The starting design was a helical minibinder of 91 residues, set against a DUF3024 domain-containing protein from Azonexus.

Target sequence: MPLPVLAQHLARNRLAAYCEQRYPPELRESVRLDLRFEDDAVVLYESRPSPQHAGQWIHLDIARFRYNLGSGTWLLDAPSFGGHSPWRQYSHRPERELRRLLALLDEDAEGVFWS

Starting design: MIDELLSELDRLFVRFKDDPEAQKRYEETSQQLLDAVKATPPEKFSLRQLRRMQKQLPFFADAIENNPDSELSKILRELIDLLEEIVEARS

Co-folded model of the target and the binder:
């Protein structure tokens, strides 16, 4: 199920600010954070220029924020190391505010997001 | 040892395109990483180390695509295969 338009807007606003703050502007040509929407989720990914292929960027998925339409809450997923899904559930408490999940992402207690 | 090798690969990749010495060192470091990973039982890897290796995969793929038949590409394919085996052994 795709994200509702209002949820997309709210997620984009909060997560775009996070992306802009992660790296100083002078690094914009070397590394970027950006977002994409997939089904019921927003994926945060990092991009770096390919040294081999001019004009192309190499993408690395960092985290997924999954939305539950029924409860209006979010969960945080981490990259999976195998199996049928590229994602595994990381947080267990549903959160109405992405701010709380961003705090978990920043803490990265298990070293699975930023390394 | 593995953590230091992964950090070196990250540093060298930035210089890779414009520096033949960086390309040589990247290949040498990749071989050292392969040897170290082979020598480590799968259960000994921390989640952080597995994630750090996983983060290298798109960069390995980019390097392989550029020169698929090179010695570097053989090393990197072996690393990709080995990581998959480690993950399967731990699942």
């Amino acid at each position: 199920m795709p994200l509702p338009v209002l949820a997309q807007h709210l997620a984009r606003n909060r997560l775009a600010a996070y992306c802009e703050q992660r790296y100083p502007p002078e690094l914009r040509e070397s590394v970027r954070l950006d977002l994409r929407f997939e089904d019921d989720a927003v994926v945060l990914y990092e991009s770096r220029p390919s040294p081999q292929h001019a004009g192309q960027w190499i993408h690395l998925d960092i985290a997924r924020f999954r939305y539950n339409l029924g409860s209006g809450t979010w969960l945080l997923d981490a990259p999976s190391f195998g199996g049928h899904s590229p994602w595994r559930q990381y947080s267990h408490r549903p959160e109405r505010e992405l701010r709380r999940l961003l705090a978990l992402l920043d803490e990265d207690a298990e070293g699975v997001f930023w390394s | 040892m593995i953590d230091e090798l992964l950090s070196e690969l990250d540093r060298l990749f930035v210089r890779f395109k414009d520096d033949p010495e960086a390309q040589k060192r990247y290949e040498e470091t990749s071989q050292q990483l392969l040897d170290a990973v082979k020598a480590t039982p799968p259960e000994k890897f921390s989640l952080r180390q597995l994630r750090r290796m996983q983060k290298q995969l798109p960069f390995f793929a980019d390097a392989i695509e550029n020169n698929p038949d090179s010695e570097l590409s053989k090393i990197l394919r072996e690393l990709i295969d080995l990581l998959e085996e480690i993950v399967e052994a731990r699942s």

Helix 3 of the binder formed most of the interface. Its early turns lay against target Phe81 and hydrogen-bonded to the target's backbone, while its later turns met target Ile58 and the loop from Ser50 to His53. Helix 1 approached the same loop, and helix 4 reached target Phe81. All structures and changes in binding described here were computed, and none was checked by experiment.

Each step mutated the template, meaning the best binder design up to that point.

## Step 1: R48D and F59Y

Binder Arg48 grazed target Glu110, Gly111 and Ser115, and binder Phe59 rested on target Arg48 and Ile58. With R48D and F59Y, the design ranked far worse. It could not be placed reliably on the target, so no contacts explained the loss, and neither mutation could be singled out.

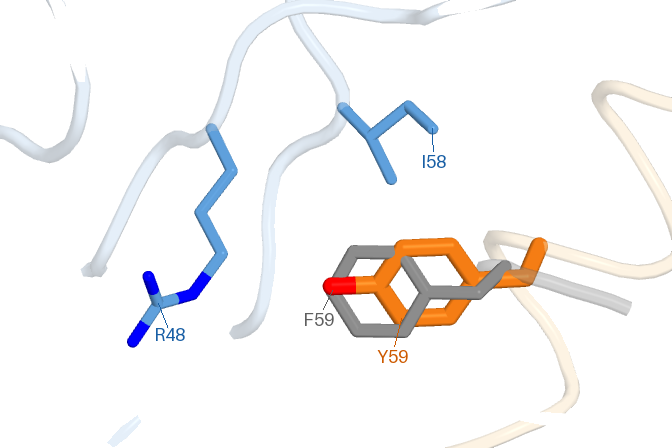
F59Y beside target Arg48 and Ile58, with the old side chain in gray, the new one in orange and target residues in blue. Each close-up shows one of several predicted models, with close polar atoms joined by dashes; the text follows the consensus of the predictions, so the two can differ.

## Step 2: F16T

F16T replaced a helix 1 phenylalanine that lay against target Gln52. Predicted affinity increased, and this design became the template. The threonine hydrogen-bonded to Gln52, suggesting that a small polar group suited the glutamine's amide better than an aromatic ring did.

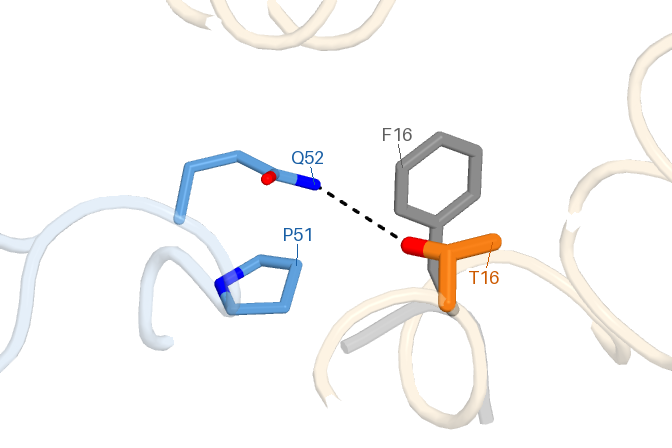
F16T near target Pro51 and Gln52.

## Step 3: R48H and V87E

R48H changed the arginine that skimmed the target's C-terminal loop, and V87E changed a helix 4 valine resting on target Phe81. The pair was expected to hurt. The histidine met target Ser115 and the glutamate met target Phe81 and Gly82, but binder Leu47 and Arg51 lost their packing against Phe81. A carboxylate may have been a poor neighbor for that nonpolar ring, though either mutation could have been responsible.

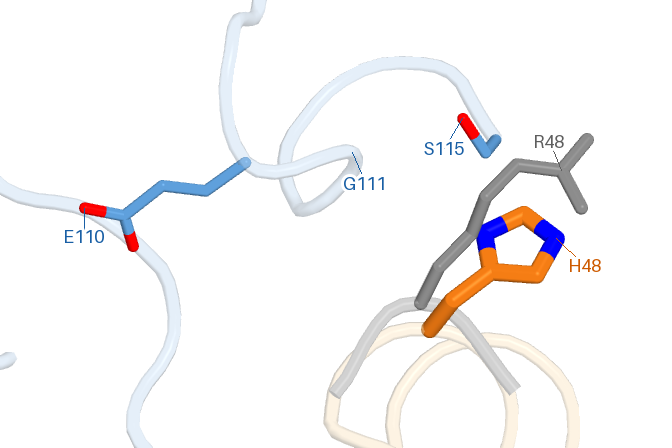
R48H with target Glu110, Gly111 and Ser115.

## Step 4: K17P and P58I

Binder Lys17, in a loop, leaned on target Pro51, while Pro58 in helix 3 only brushed target Ile58, His59 and Leu60. Together, K17P and P58I were predicted to be harmless, and the template was kept. The new proline contacted target Pro51 and Gln52, and the isoleucine reached target Leu60. Nearby hydrogen bonds were both gained and lost, so the changes may have cancelled out.

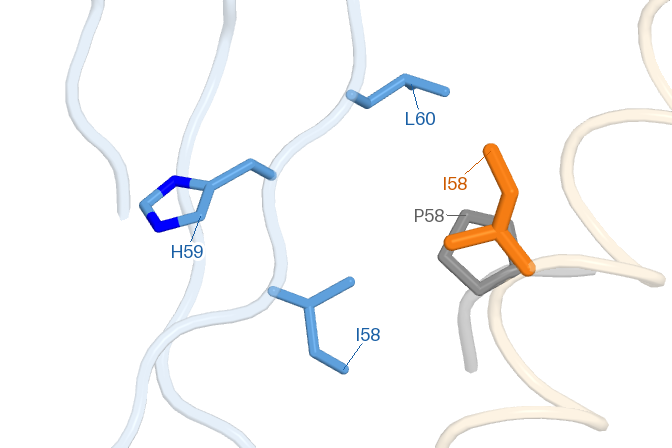
P58I facing target Ile58, His59 and Leu60.

## Step 5: V14R

V14R altered a helix 1 valine in marginal contact with target Pro51. The ranking hardly moved, and the mutation was not adopted. The new arginine came close to the like charge of target Arg48, which a flexible side chain at the interface's edge could perhaps tolerate.

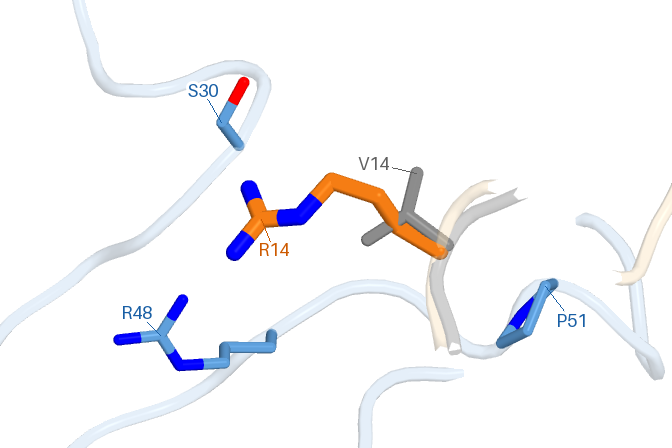
V14R with target Ser30, Arg48 and Pro51.

## Step 6: T16Y and L50I

T16Y removed the threonine bonded to target Gln52, and L50I reshaped a helix 3 contact with target Phe81. Predicted affinity decreased sharply. Both new residues packed against the same partners, but the hydrogen bond was gone, and binder Arg51 slipped off Phe81. This fitted a preference for a small polar residue at binder position 16, although the isoleucine may have contributed.

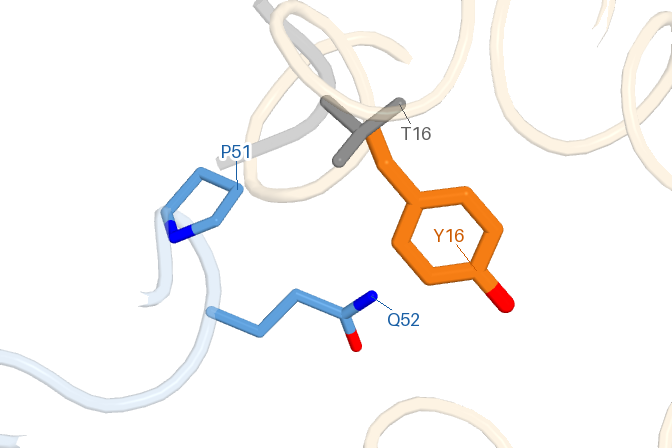
T16Y next to target Pro51 and Gln52.

## Step 7: N66H and L83Y

Binder Asn66 hydrogen-bonded to target Gln52, whereas Leu83 in helix 4 had no consistent target contact. The variant with N66H and L83Y ranked better and became the template. The histidine lay against Gln52, and the tyrosine just reached target Phe81. Binder Arg51 added a hydrogen bond to the backbone of target Phe113 and contact with target Ser115, while binder Lys55 settled against target Trp114. The pair may therefore have acted indirectly, by seating helix 3 more closely.

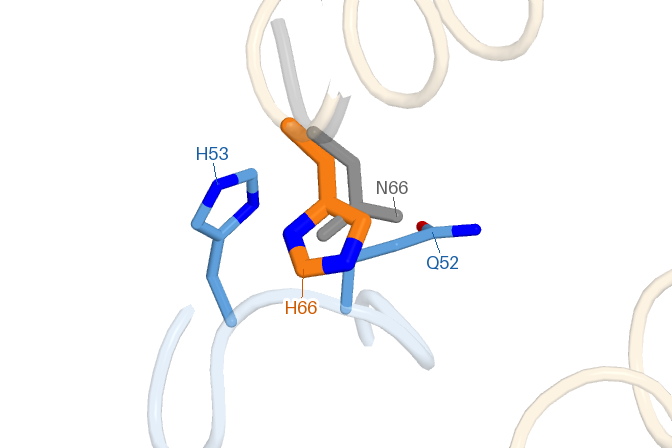
N66H beside target Gln52 and His53.

## Step 8: P58L

P58L exchanged the helix 3 proline that sat lightly over target Ile58 to Leu60. It was predicted to be very harmful. The leucine pressed on target Leu60, while binder Lys55 traded its bond to the backbone of target Trp114 for one to Ser115 and approached the positive charge of target Arg48. Since isoleucine had been tolerated alongside K17P, leucine's particular shape seemed a likelier cause than the loss of proline.

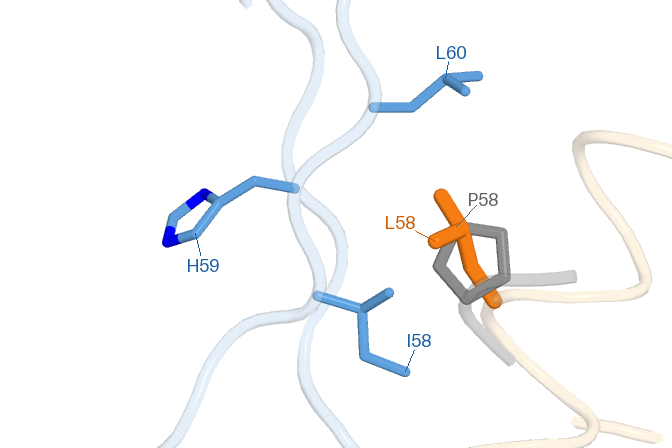
P58L opposite target Ile58, His59 and Leu60.

## Step 9: R48V and R52D

R48V and R52D took away two helix 3 arginines, which touched target Gly111 and Ser115 respectively. The result ranked worse. The valine kept the Gly111 contact and the aspartate hydrogen-bonded to Ser115, but binder Leu47, Arg51 and Lys55 each lost some packing. Positive charge may have suited this region, given the acidic target Glu110 nearby.

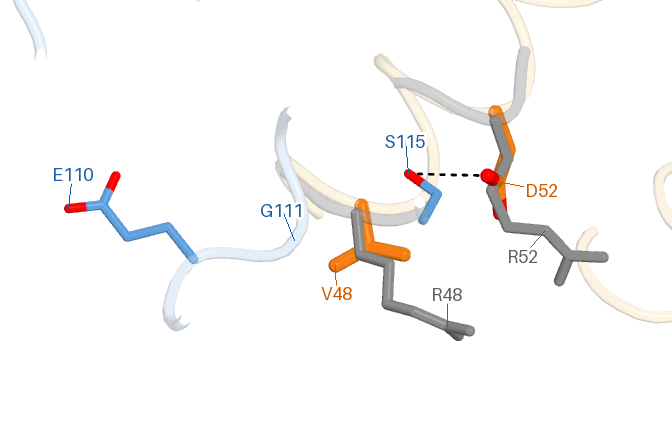
R48V and R52D near target Glu110, Gly111 and Ser115.

## Step 10: L47I and R51Y

Binder Leu47 lay on target Phe81 and Val112, and binder Arg51 hydrogen-bonded to the backbone of target Asp61, Val112 and Phe113. Under L47I and R51Y, predicted affinity decreased. The isoleucine retained only Phe81, and the tyrosine bonded instead to target Arg88 and the backbone of target Pro79. One hydroxyl probably could not replace a guanidinium group, which can donate to several carbonyls at once.

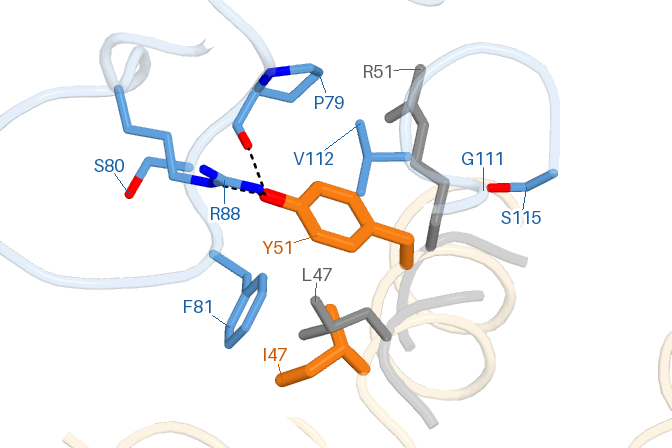
R51Y and L47I among target Pro79, Phe81, Arg88 and Val112.

## Step 11: V14P and K17G

V14P changed a valine that by then made no lasting target contact, and K17G removed the lysine side chain lying on target Pro51. These mutations were expected to help, and both entered the template. Each new residue only grazed the target loop, but binder Thr16 regained its hydrogen bond to target Gln52, which had lapsed in the previous template. Proline and glycine may have adjusted the backbone around that threonine.

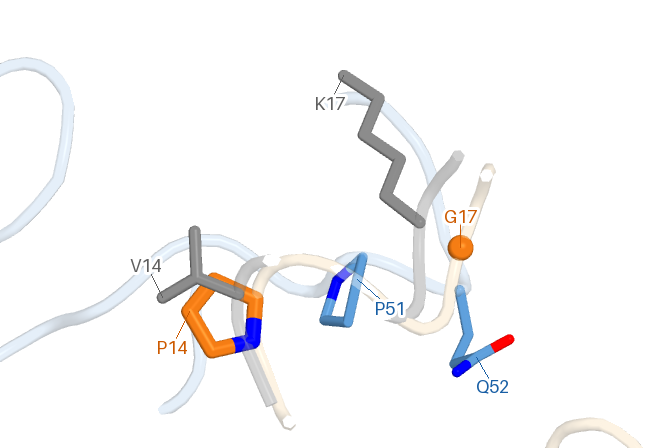
K17G and V14P by target Pro51 and Gln52.

## Step 12: F13Y and R51V

F13Y added a hydroxyl to the ring contacting target Pro51 and Ile58, while R51V shortened the arginine that bonded to the target's backbone. The design ranked far below the template. The tyrosine kept only Pro51, and the valine touched only target Val112. Losing the arginine's hydrogen bonds was the likely main cost, though F13Y was not tried alone.

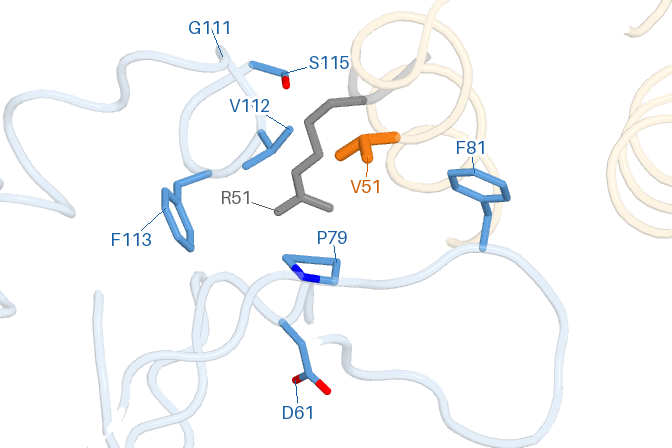
R51V with target Asp61, Phe81, Val112 and Phe113.

## Step 13: Q54Y and Y83V

Binder Gln54 hydrogen-bonded to the backbone of target Ser80 and lay against target Phe81, which binder Tyr83 brushed. Q54Y with Y83V brought a large decrease in predicted affinity. The new tyrosine met Phe81 without the hydrogen bond, the valine made no regular contact, and binder Arg51 lost its bond to target Asp61. A bulky ring may have fitted poorly so near the target's backbone.

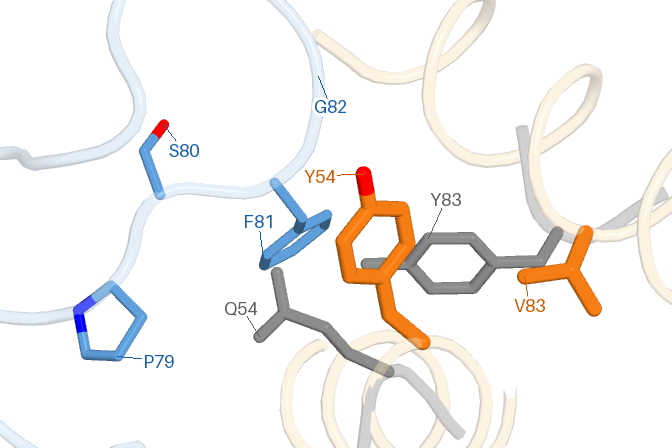
Q54Y and Y83V along target Pro79, Ser80, Phe81 and Gly82.

## Step 14: Q54L

Q54L alone replaced the glutamine that engaged target Ser80 and Phe81. It was expected to hurt badly. The leucine scarcely reached target Pro79 and Ser80, and binder Leu47 came away from target Val112. Because leucine is similar in size but nonpolar, the glutamine's amide appeared to be what mattered.

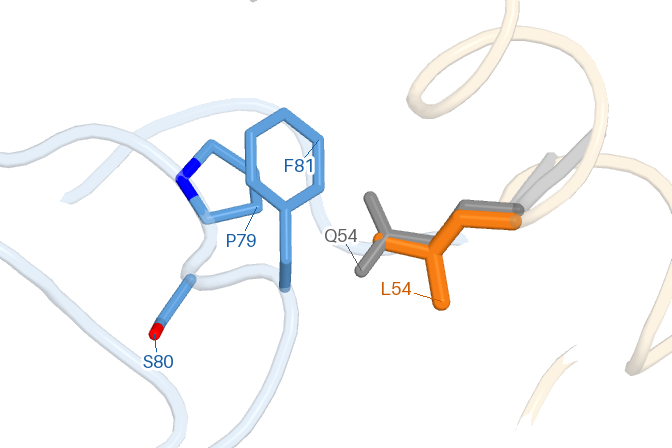
Q54L beside target Pro79, Ser80 and Phe81.

## Step 15: R48G and H66N

R48G removed the side chain resting on target Gly111, and H66N reverted a histidine that now both touched and hydrogen-bonded to target Gln52. The combination was predicted to be harmful. The asparagine preserved both interactions, but the glycine made only faint contact, binder Leu47 lost its packing, and binder Arg51 lost its bond to target Phe113. Glycine may have loosened this end of helix 3.

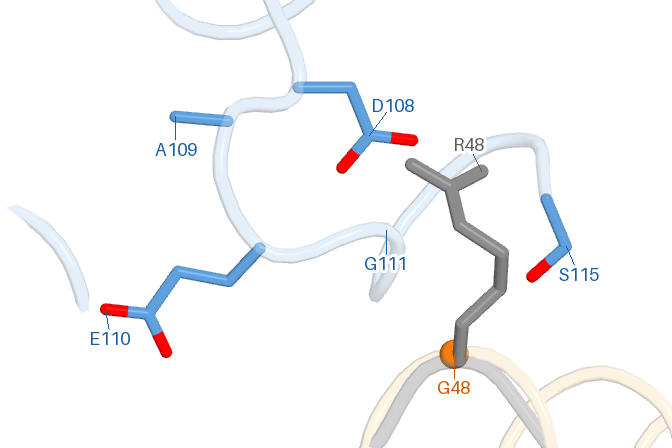
R48G near target Glu110, Gly111 and Ser115.

## Step 16: R51E and Q54G

R51E and Q54G changed two residues that bonded to the target's backbone and flanked target Phe81. This variant ranked much worse. The glutamate formed a salt bridge with target Arg88, and the glycine had no stable contact. The new ion pair apparently could not make up for the backbone hydrogen bonds lost at both positions.

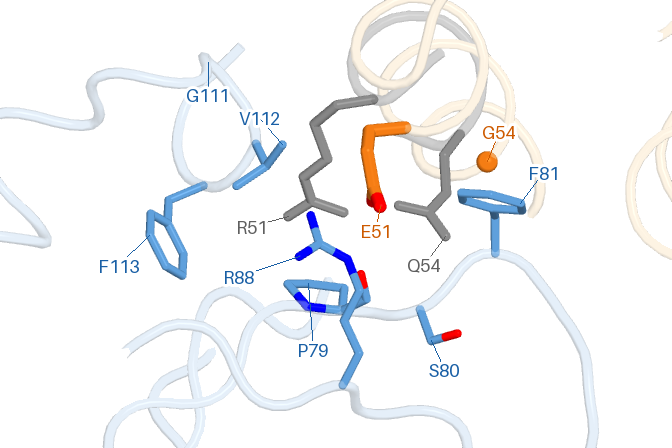
R51E and Q54G with target Ser80, Phe81, Arg88 and Val112.

## Step 17: L47A

L47A trimmed the leucine lying on target Phe81 and Val112. Predicted affinity was essentially unchanged, and the template stayed. The alanine only skimmed those residues, while binder Lys55 gained contact with target Ser115, so the leucine's packing seemed dispensable.

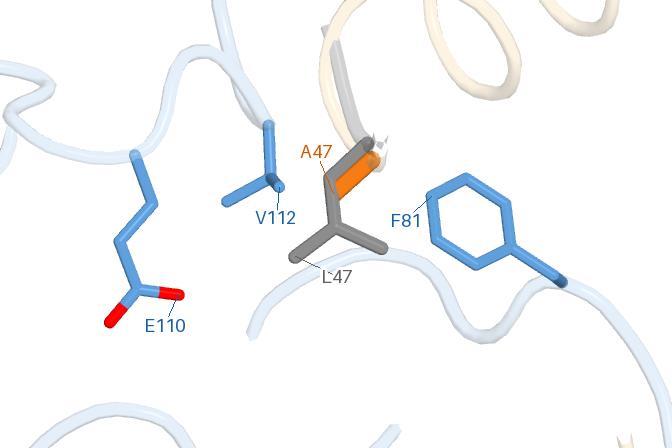
L47A facing target Phe81, Glu110 and Val112.

## The final design and what the target wants

The best design came from step 11 and carried V14P, F16T, K17G, N66H and L83Y. It ranked far better than the start, and its interface was predicted with confidence.

Final design: MIDELLSELDRLFPRTGDDPEAQKRYEETSQQLLDAVKATPPEKFSLRQLRRMQKQLPFFADAIEHNPDSELSKILRELIDLYEEIVEARS

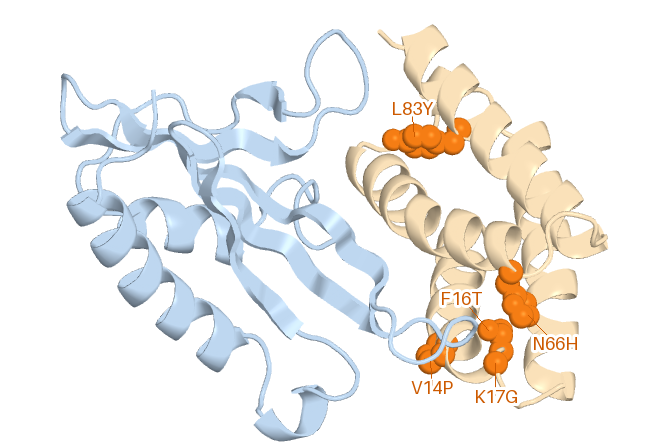
The final complex, with the target in pale blue, the binder in pale orange and side chains that differ from the start as orange spheres.

The predictions favored a helix that hydrogen-bonded to the target's backbone around Phe81 and the C-terminal loop. Binder Gln54 had the clearest support, since replacing it alone was very costly. Every variant lacking binder Arg51 or Arg48 also ranked lower, though each carried a second mutation. Binder Lys55 supplied another backbone bond, and binder Phe13, Leu50, Phe59 and Val87 provided nonpolar packing, but none of these was tested alone.

At the target's Ser50 to His53 loop, the predictions favored a small hydrogen-bonding residue at binder position 16, with binder Asp62 and His66 making further polar contacts. His66 with Tyr83, and Pro14 with Gly17, were supported only as pairs. Binder positions 14, 17 and 47 tolerated quite different side chains.

The predictions argued against aromatic rings at binder position 16, leucine at 58 and loss of positive charge around 48 and 52. Above all, they disfavored trading the backbone hydrogen bonds of positions 51 and 54 for nonpolar bulk or a salt bridge.